Engineer: The target is a bacterial lipoyl-binding domain-containing protein: MSLIEVRVTFQTFEAEKAEAKFKVLKILVSAGQHVRKDEALFEIETEKATFDFESPADGAVKEIFLKEDPEQEHPHGTTFCTIEVSP

The starting nanobody, numbered sequentially along its chain, is: QVQLQESGGGLVQAGGSLRLSCAASGTSGKIYDMGWYRQAPGKERELVAGINKFLFADYADSVKSRFTISRDNAKNTVYLQMNSLKPEDTAVYYCAARLGSDLKTIYWGQGTQVTVSS

Backbone model:
């Protein structure tokens, strides 16, 4: 078993948007919940718009580090949660 | 398998404009970013412009202010508006895409020729 971090990144192919920030509007999952690859985990707001952020893998949500808070900004690269992936 | 279909290339005089389109299909996965690379004869393939699903865009310095990338998420389609074209913009333009679940793999289109005559 391994843990992966679900990090919120805004990079493009060869560029990193290190100045970008996000807010967590809605958390769609709970610790212990099984998720599938591409399943929406939480809703974010950026300077561009509101988007769903999806799981990179199948697995179980282990720990969620962020809370729903429409006034709290988080920087590029902040970890939302960890997912336990079974081999 | 992701399939990318490019269109809009062609021959144009310097100072002119072209609009490239690329539609992605054949995937149940979410597309993270799409973009355009180009390759001129004898040169390495280089990024021209990219745009992610959050609508953050980036451009090569050589095309900044002349090219505009945009994206229609509902159609999984990316567009490149190319204005004020120069002969040095002549290249094969390749659509590129990455899935959010696998950012290490770039899927490529077949390429479309853009030729800018002086």
């Amino acid at each position: 078993m391994s843990l992966i971090e679900v990090r919120v990144t805004f990079q493009t192919f060869e560029a990193e948007k290190a100045e970008a920030k996000f807010k967590v509007l809605k958390i769609l999952v709970s610790a212990g919940q099984h998720v599938r690859k591409d399943e929406a985990l939480f809703e974010i707001e950026t300077e561009k718009a509101t988007f769903d952020f999806e799981s990179p893998a199948d697995g179980a949500v282990k720990e969620i580090f962020l809370k729903e808070d429409p006034e709290q900004e988080h920087p590029h690269g902040t970890t939302f949660c960890t997912i336990e992936v079974s081999p | 398998q992701v399939q990318l279909q490019e269109s809009g290339g062609g021959l144009v005089q310097a100072g002119g404009s072209l609009r490239l389109s690329c539609a992605a299909s054949g995937t149940s996965g979410k597309i993270y970013d799409m973009g355009w690379y180009r390759q001129a004869p004898g040169k390495e393939r280089e990024l021209v412009a990219g745009i992610n699903k959050f609508l953050f865009a980036d451009y090569a310095d050589s095309v900044k202010s002349r090219f505009t990338i945009s994206r229609d998420n509902a159609k999984n389609t990316v567009y490149l508006q190319m204005n004020s074209l120069k002969p040095e913009d002549t290249a094969v333009y390749y659509c590129a895409a990455r899935l959010g679940s696998d950012l290490k793999t770039i899927y490529w289109g077949q390429g479309t020729q853009v030729t800018v005559s002086s």

Analyst: All structures and effects here come from a prediction model and may not reflect real binding.

Engineer: Tell me whether the variant with Lys53Met, Phe54Tyr, Ala57Thr and Asp58Glu, all in CDR2, loses or gains affinity.

Analyst: It gains predicted affinity and becomes the best design so far. Glu58 gives up aspartate's salt bridge with target Lys17 but hydrogen-bonds to target Thr12 and the backbone of Phe13, Glu14 and Ala15. Met53 loses a salt bridge with target Glu54, Tyr54 stays against target Phe10, Phe51 and Phe53, and Thr57 keeps the backbone bond to target Lys17. No single substitution can take the credit.

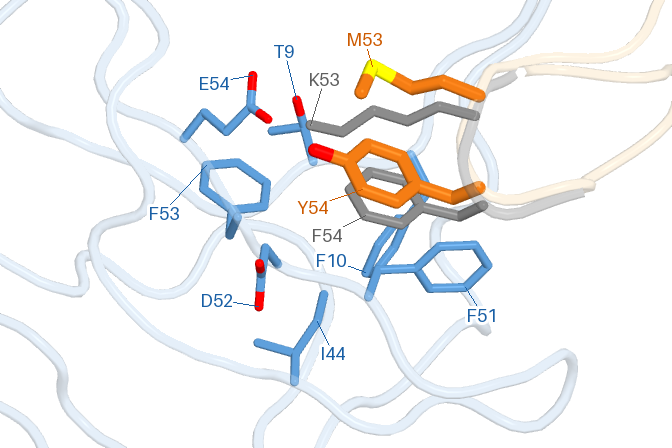
Phe54Tyr and Lys53Met near target Phe10, Phe51, Phe53 and Glu54, with old side chains gray, new ones orange and target residues blue. These views use one predicted model apiece and draw its polar contacts as dashes; the text goes by what most predictions agree on, which may be fewer bonds.

Engineer: Does Phe56Val render the binder less effective?

Analyst: Yes, far less by prediction, with no reliable placement on the target. This CDR2 phenylalanine lies against target Phe10, Lys17, Ala20, Glu47 and Lys48. Valine is probably too small to span that surface.

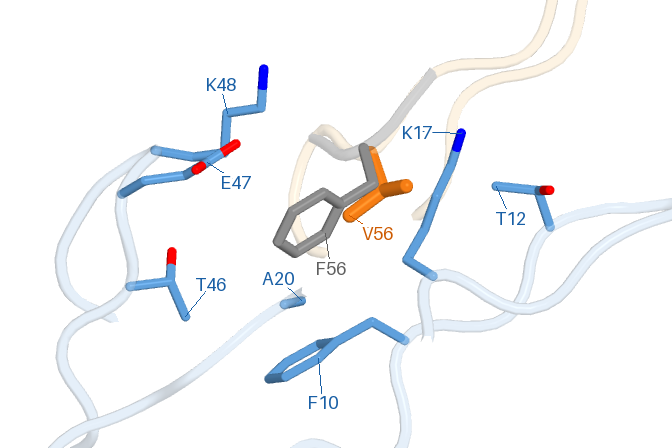
Phe56Val, overlaid on the earlier pose, near target Phe10, Lys17 and Lys48.

Engineer: With Leu55Asp, Thr57Asp, Glu58Gln and Arg98Glu, would the complex be more or less stable?

Analyst: Much less stable in the model, which finds no convincing arrangement. Leu55 rests on target Lys48 and Phe51, and CDR3's Arg98 touches target Phe13 and bonds to the Thr12 backbone. Acids may suit those nonpolar contacts poorly, though the changes at binder positions 57 and 58 could also contribute.

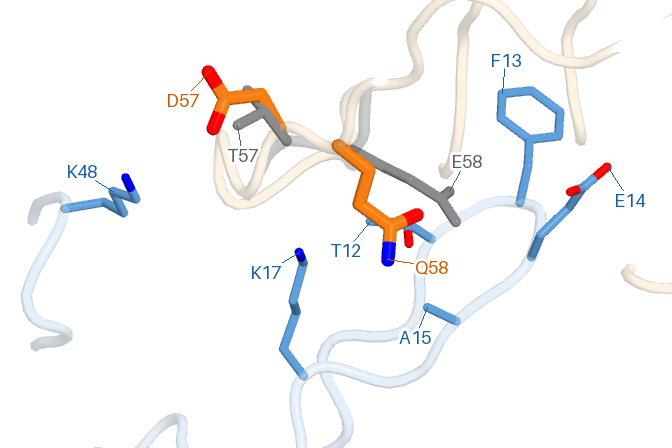
Glu58Gln and Thr57Asp, overlaid on the earlier pose, near target Thr12, Glu14 and Lys17.

Engineer: Are Asp33Phe, Leu55Trp, Phe56Lys and Arg98Ile together affinity-enhancing or affinity-reducing?

Analyst: They are expected to be strongly reducing, and the binding position becomes uncertain. Lysine replaces the Phe56 ring with a positive charge near target Lys17 and Lys48. That is a plausible cause, but both of the substituted neighbors of target Phe13, binder positions 33 and 98, could matter, as could the bulkier Trp55.

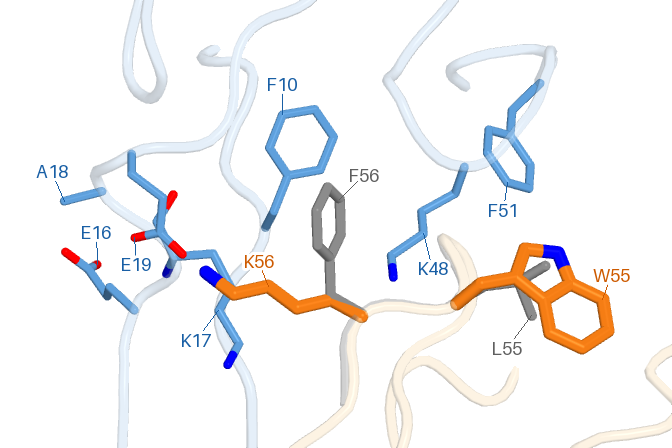
Phe56Lys and Leu55Trp, overlaid on the earlier pose, near target Lys17, Lys48 and Phe51.

Engineer: Would Asp33Val be a step backward?

Analyst: No, a predicted step forward, and it is carried on. In CDR1, Asp33 holds a charge against the target's Phe13 ring. Valine touches both Phe13 and Thr12 on the target, and its nonpolar surface probably suits the ring better. Binder Glu58 and Ile106 also close in on that ring, and Arg98 gains a hydrogen bond to target Gln11.

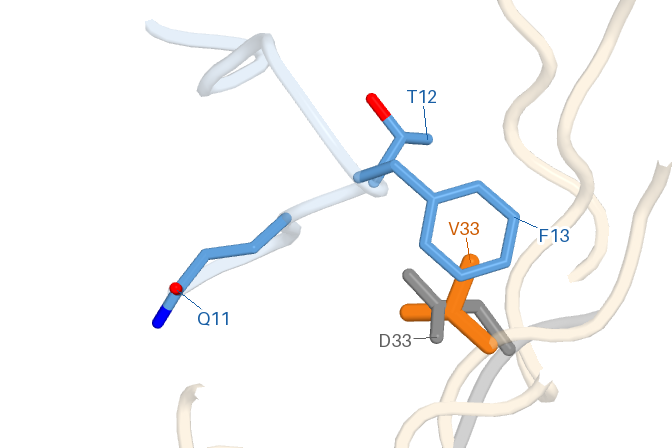
Asp33Val beside target Gln11, Thr12 and Phe13.

Engineer: Does the Arg98Phe variant lose or gain affinity?

Analyst: It loses predicted affinity. Phenylalanine keeps contact with target Phe13 but cannot make arginine's hydrogen bonds to target Gln11 and the Thr12 backbone. The position seems to need a polar tip as well as a nonpolar stem.

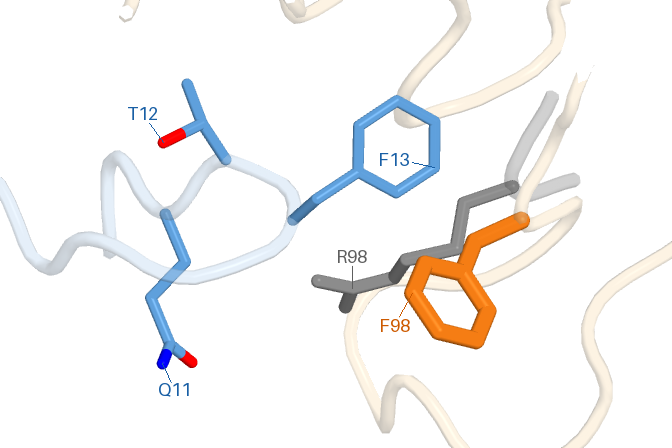
Arg98Phe beside target Gln11, Thr12 and Phe13.

Engineer: Do Met34Ala, Tyr54Ser, Phe56Ala and Arg98Ile make the binder less effective?

Analyst: Yes, far less in the prediction, which yields no trustworthy complex. Both CDR2 rings that meet target Phe10 disappear, along with Arg98's hydrogen-bonding group. Those losses probably outweigh shortening Met34, which only grazes target Phe13.

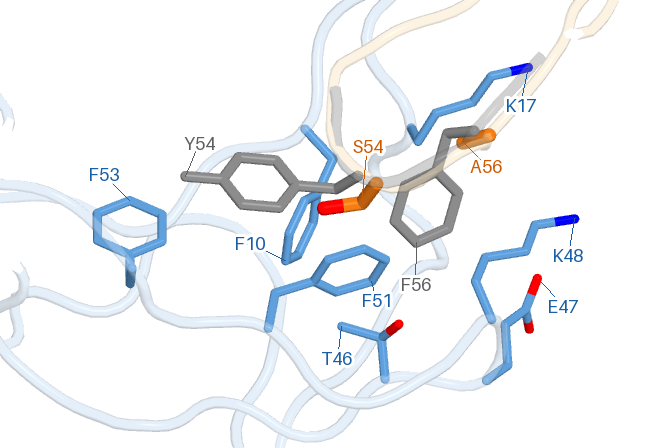
Phe56Ala and Tyr54Ser, overlaid on the earlier pose, near target Phe10, Phe51 and Phe53.

Engineer: If Ile31Pro, Met34Leu and Leu103Gly went in, would the complex be more or less stable?

Analyst: More stable, as computed, so this is now the best design so far. Their own contacts don't explain it: Pro31 in CDR1 and Gly103 in CDR3 have no lasting target contact, and Leu34 only grazes target Phe13. Elsewhere, binder Met53 now meets target Glu54, and binder Tyr54 hydrogen-bonds to that residue's backbone. A change in loop shape may be responsible.

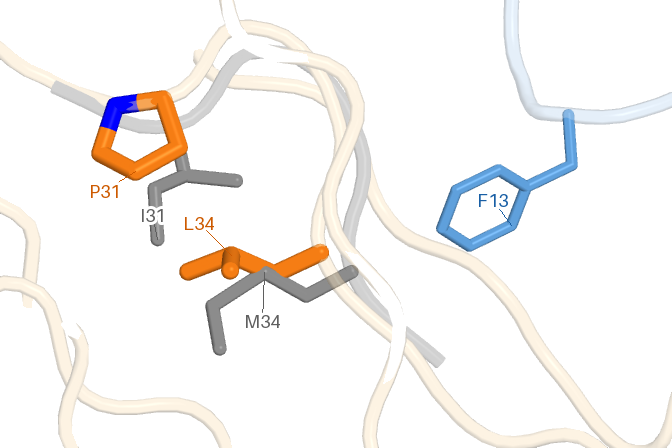
Met34Leu and Ile31Pro, shown with target Phe13.

Engineer: Is Glu58Asp affinity-enhancing or affinity-reducing?

Analyst: It is expected to be neither, and Glu58 stays. The shorter aspartate still touches target Thr12 but loses the hydrogen bonds to it and to the target backbone from Phe13 to Ala15. The contacts don't explain this tolerance, and it cautions against crediting Glu58 for the first step's gain.

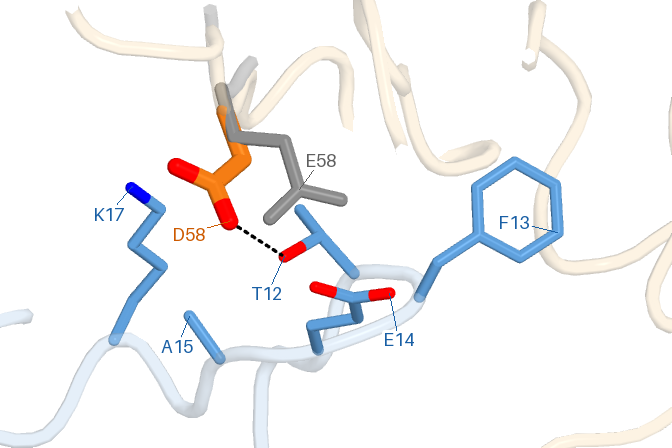
Glu58Asp near target Thr12, Phe13, Glu14 and Ala15.

Engineer: Would Ser28Thr, Gly29Glu, Gly35Asp and Ala96Gly be a step backward?

Analyst: Yes, predicted binding worsens sharply, with no dependable docking. Binder positions 28 and 29 skirt target Asp38, which could repel Glu29. Asp35 would bring charge near target Phe13, while Gly96 removes a methyl group that touches the ring. Any of these might contribute.

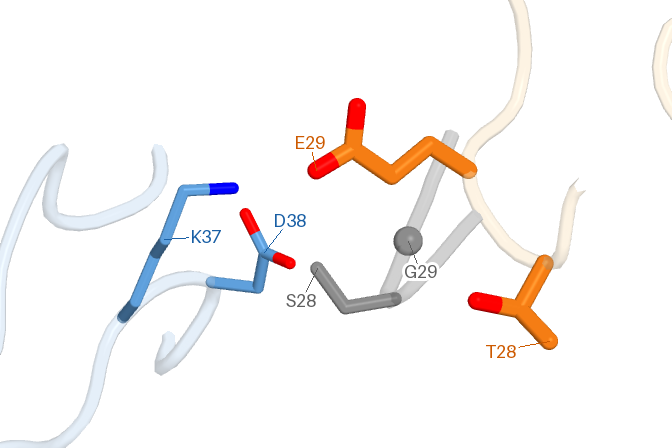
Gly29Glu and Ser28Thr near target Lys37 and Asp38.

Engineer: Tell me whether Ser28Tyr, Leu55Tyr and Phe56Trp together lose or gain affinity.

Analyst: They lose a great deal of predicted affinity. Tyr28 picks up target Lys37, but Tyr55 loses leucine's hold on target Lys48 and Phe51, and Trp56 no longer meets target Phe10 or Thr46. Tyr54's bond to the target backbone also goes. The larger rings seem to fit CDR2's site poorly.

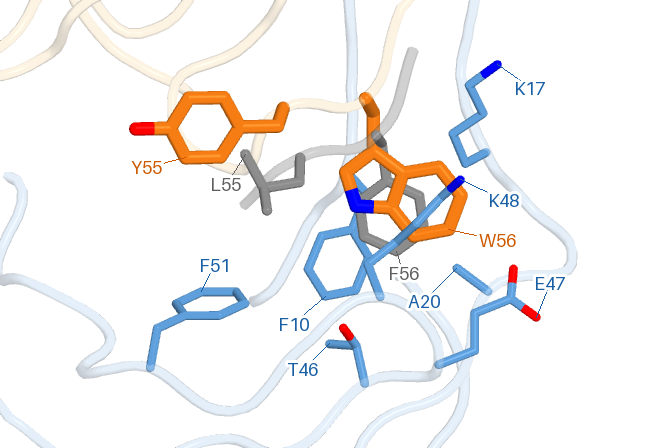
Phe56Trp and Leu55Tyr near target Phe10, Thr46, Lys48 and Phe51.

Engineer: Do Gly29Ser, Met53Ile, Tyr54Phe and Phe56Ile render the binder less effective?

Analyst: Yes, the model makes it far less effective. Ile56 keeps target Phe10 and Lys17 but loses Ala20, Thr46, Glu47 and Lys48, suggesting that nonpolar character alone is insufficient. Binder Ile53 and Phe54 both lose touch with target Glu54, while Ser29 stays at the fringe.

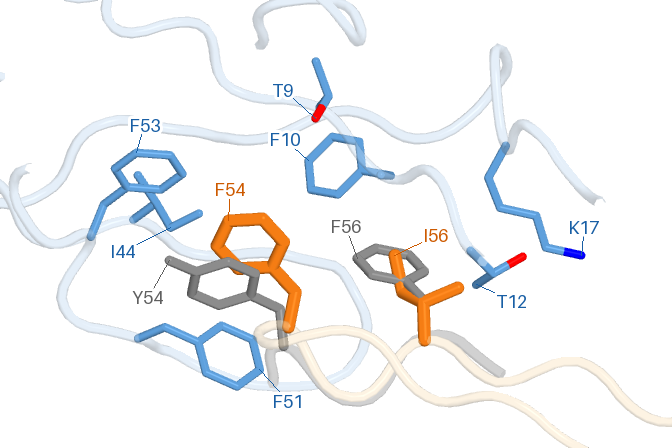
Tyr54Phe and Phe56Ile near target Phe10, Lys17, Phe51 and Phe53.

Engineer: With Ser28Arg, Gly29Asp, Val33Ile and Phe56Tyr, is the complex more or less stable?

Analyst: Less stable, by prediction. Tyr56 keeps the phenylalanine's contacts except target Thr46, and Ile33 keeps valine's. Arg28 finds no steady partner, and Asp29 sits near the like-charged target Asp38. Binder Tyr54, Glu58 and Arg98 all lose hydrogen bonds to the target backbone, so the cost may be spread around.

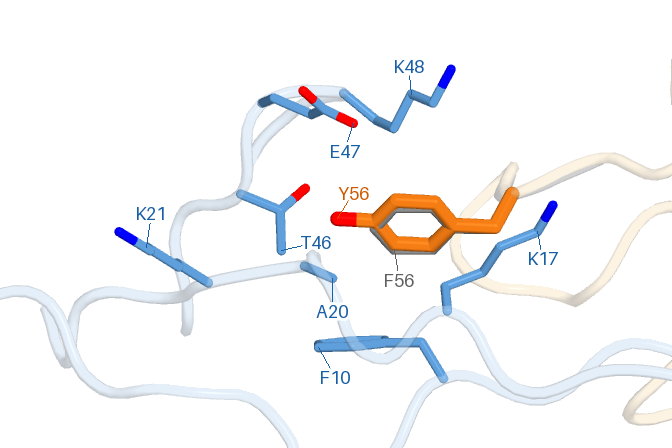
Phe56Tyr near target Phe10, Lys17, Thr46 and Lys48.

Engineer: Is Tyr32Arg affinity-enhancing or affinity-reducing?

Analyst: It is expected to be reducing. This CDR1 tyrosine lies against target Gln11 and bonds to the backbone of target Thr9 and Gln11. Arginine bonds only to Thr9, and the binder's contacts with target Glu54 through Met53 and Tyr54 go too. The ring probably helps seat the binder against Gln11.

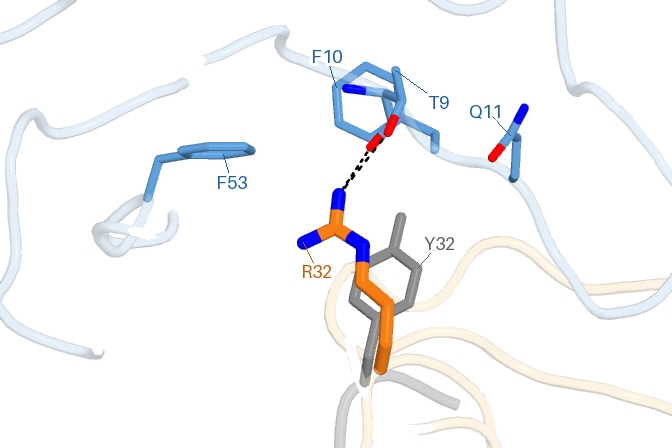
Tyr32Arg near target Thr9, Phe10 and Gln11.

Engineer: Would Ala97Leu be a step backward?

Analyst: Yes, modelled binding worsens. Either residue at this CDR3 position only brushes target Phe13, so direct contacts explain little. Tyr54 loses its bond to the target's Glu54 backbone, perhaps because the added bulk shifts the binder's loops.

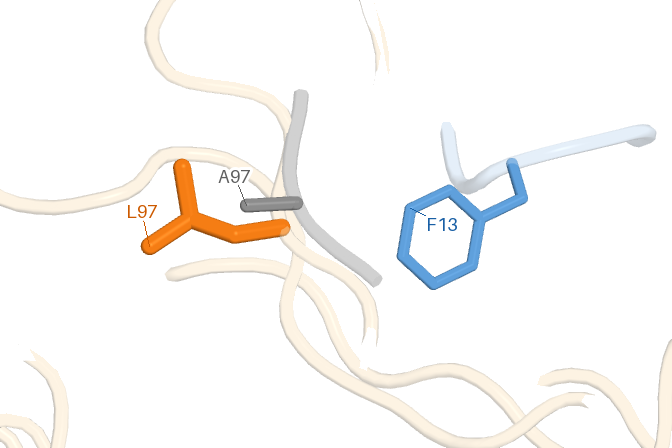
Ala97Leu, shown with target Phe13.

Engineer: Does the variant with Met53Asn, Tyr54Val and Glu58Trp lose or gain affinity?

Analyst: It loses predicted affinity heavily, and the model cannot place it with confidence. Valine removes the ring facing target Phe10, Phe51 and Phe53, asparagine replaces the methionine touching target Glu54, and tryptophan may crowd the target loop around Thr12. Their effects can't be separated.

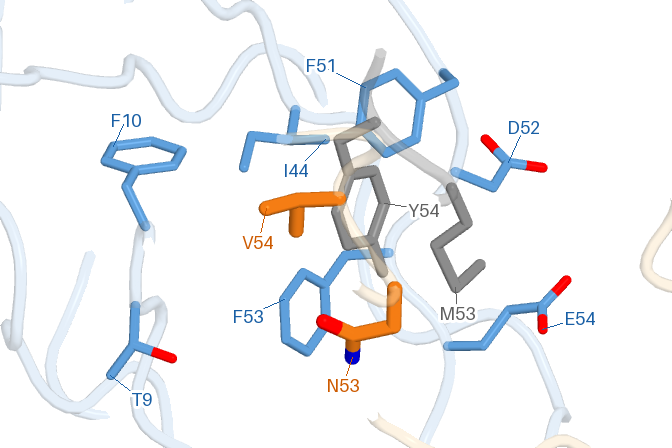
Tyr54Val and Met53Asn, overlaid on the earlier pose, near target Phe10, Phe51, Phe53 and Glu54.

Engineer: Does Tyr54Phe alone make the binder less effective?

Analyst: Yes, far less, as predicted. Phenylalanine keeps the aromatic contacts and adds target Ile44, but the hydrogen bond to the target's Glu54 backbone is gone. Binder Tyr32 and Arg98 also lose bonds to target Gln11. The starting design docks with phenylalanine here, so the hydroxyl seems to refine the fit without being essential to docking.

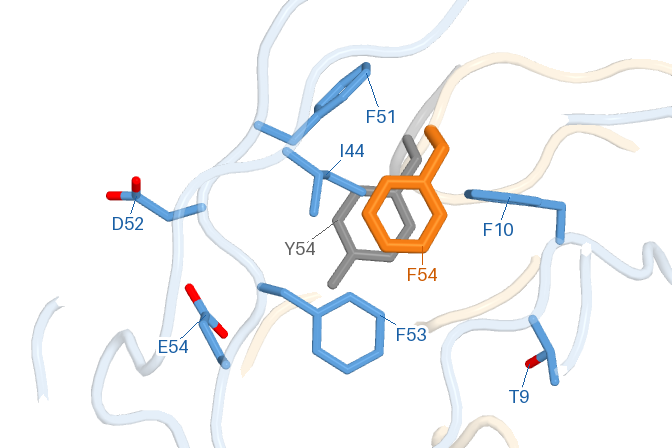
Tyr54Phe near target Phe10, Ile44, Phe51, Phe53 and Glu54.

Engineer: If Glu58Phe went in, would the complex be more or less stable?

Analyst: Much less stable in the prediction. The ring touches only target Ala15, and glutamate's hydrogen bonds vanish. Framework residues Tyr37 and Leu47 also lose their hold on target Glu14. Since aspartate is tolerated without those hydrogen bonds, the likelier problem is nonpolar bulk against this target loop.

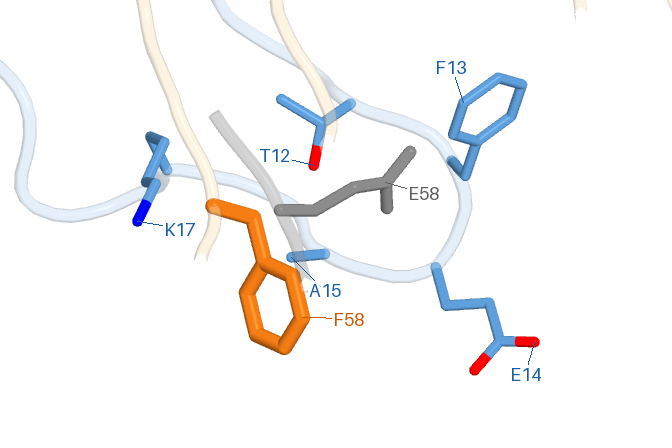
Glu58Phe near target Thr12, Glu14 and Ala15.

Engineer: Are Leu34Met, Met53Ile and Tyr54Phe together affinity-enhancing or affinity-reducing?

Analyst: They are expected to be reducing. Binder Ile53 and Phe54 again lose target Glu54, binder Tyr32 and Arg98 lose their bonds to target Gln11, and Met34 only skims target Phe13. The drop is milder than with Tyr54Phe alone, which the contacts don't clearly explain.

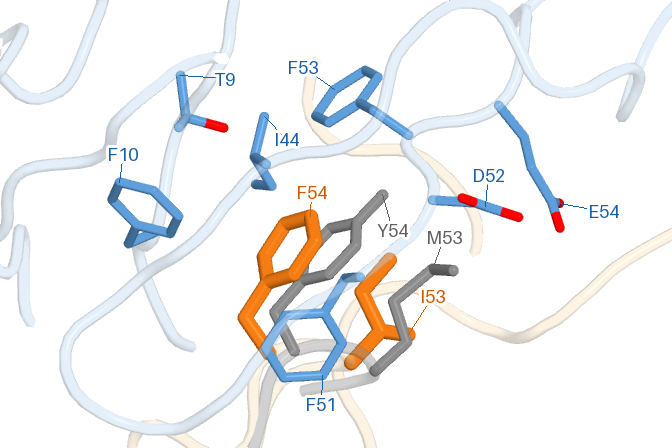
Tyr54Phe and Met53Ile near target Phe10, Phe51, Phe53 and Glu54.

Engineer: Which design is best overall?

Analyst: The one carrying Ile31Pro, Asp33Val, Met34Leu, Lys53Met, Phe54Tyr, Ala57Thr, Asp58Glu and Leu103Gly. It is predicted to bind far better than the start, with a confidently modelled interface.

Its sequence is: QVQLQESGGGLVQAGGSLRLSCAASGTSGKPYVLGWYRQAPGKERELVAGINMYLFTEYADSVKSRFTISRDNAKNTVYLQMNSLKPEDTAVYYCAARLGSDGKTIYWGQGTQVTVSS

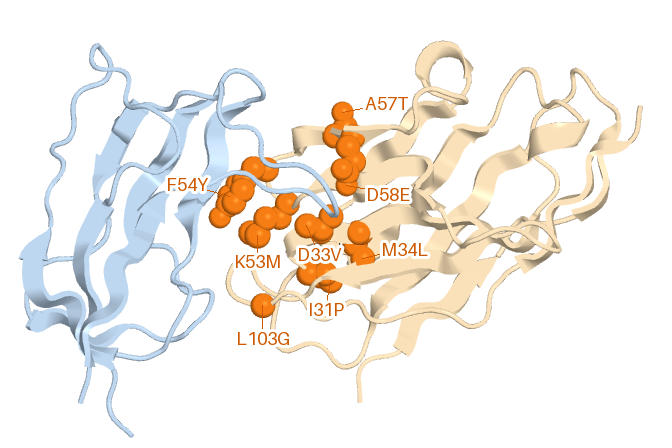
The whole final complex, with the target pale blue, the binder pale orange and side chains that differ from the start as orange spheres.

Engineer: What does this target want from a binder?

Analyst: The predictions favor two aromatic anchors in CDR2: Tyr54 against target Phe10, Phe51 and Phe53, with a hydrogen bond to the target's Glu54 backbone, and Phe56 spanning target Phe10, Lys17, Ala20 and Thr46 to Lys48.

They also favor nonpolar surface around target Phe13, supplied by binder Val33, Tyr37, Leu47, Ala96 and Ile106. The target loop holding that ring suits hydrogen-bonding partners: Tyr32 and Arg98 near target Gln11, and glutamate or aspartate at binder position 58.

The predictions argue against shrinking Phe56, dropping Tyr54's hydroxyl, replacing Tyr32 with arginine or Arg98 with phenylalanine, and adding bulk at binder positions 58 or 97. Acids near target Asp38, and larger rings at binder positions 55 and 56, also look unfavorable, though that evidence comes only from combined substitutions.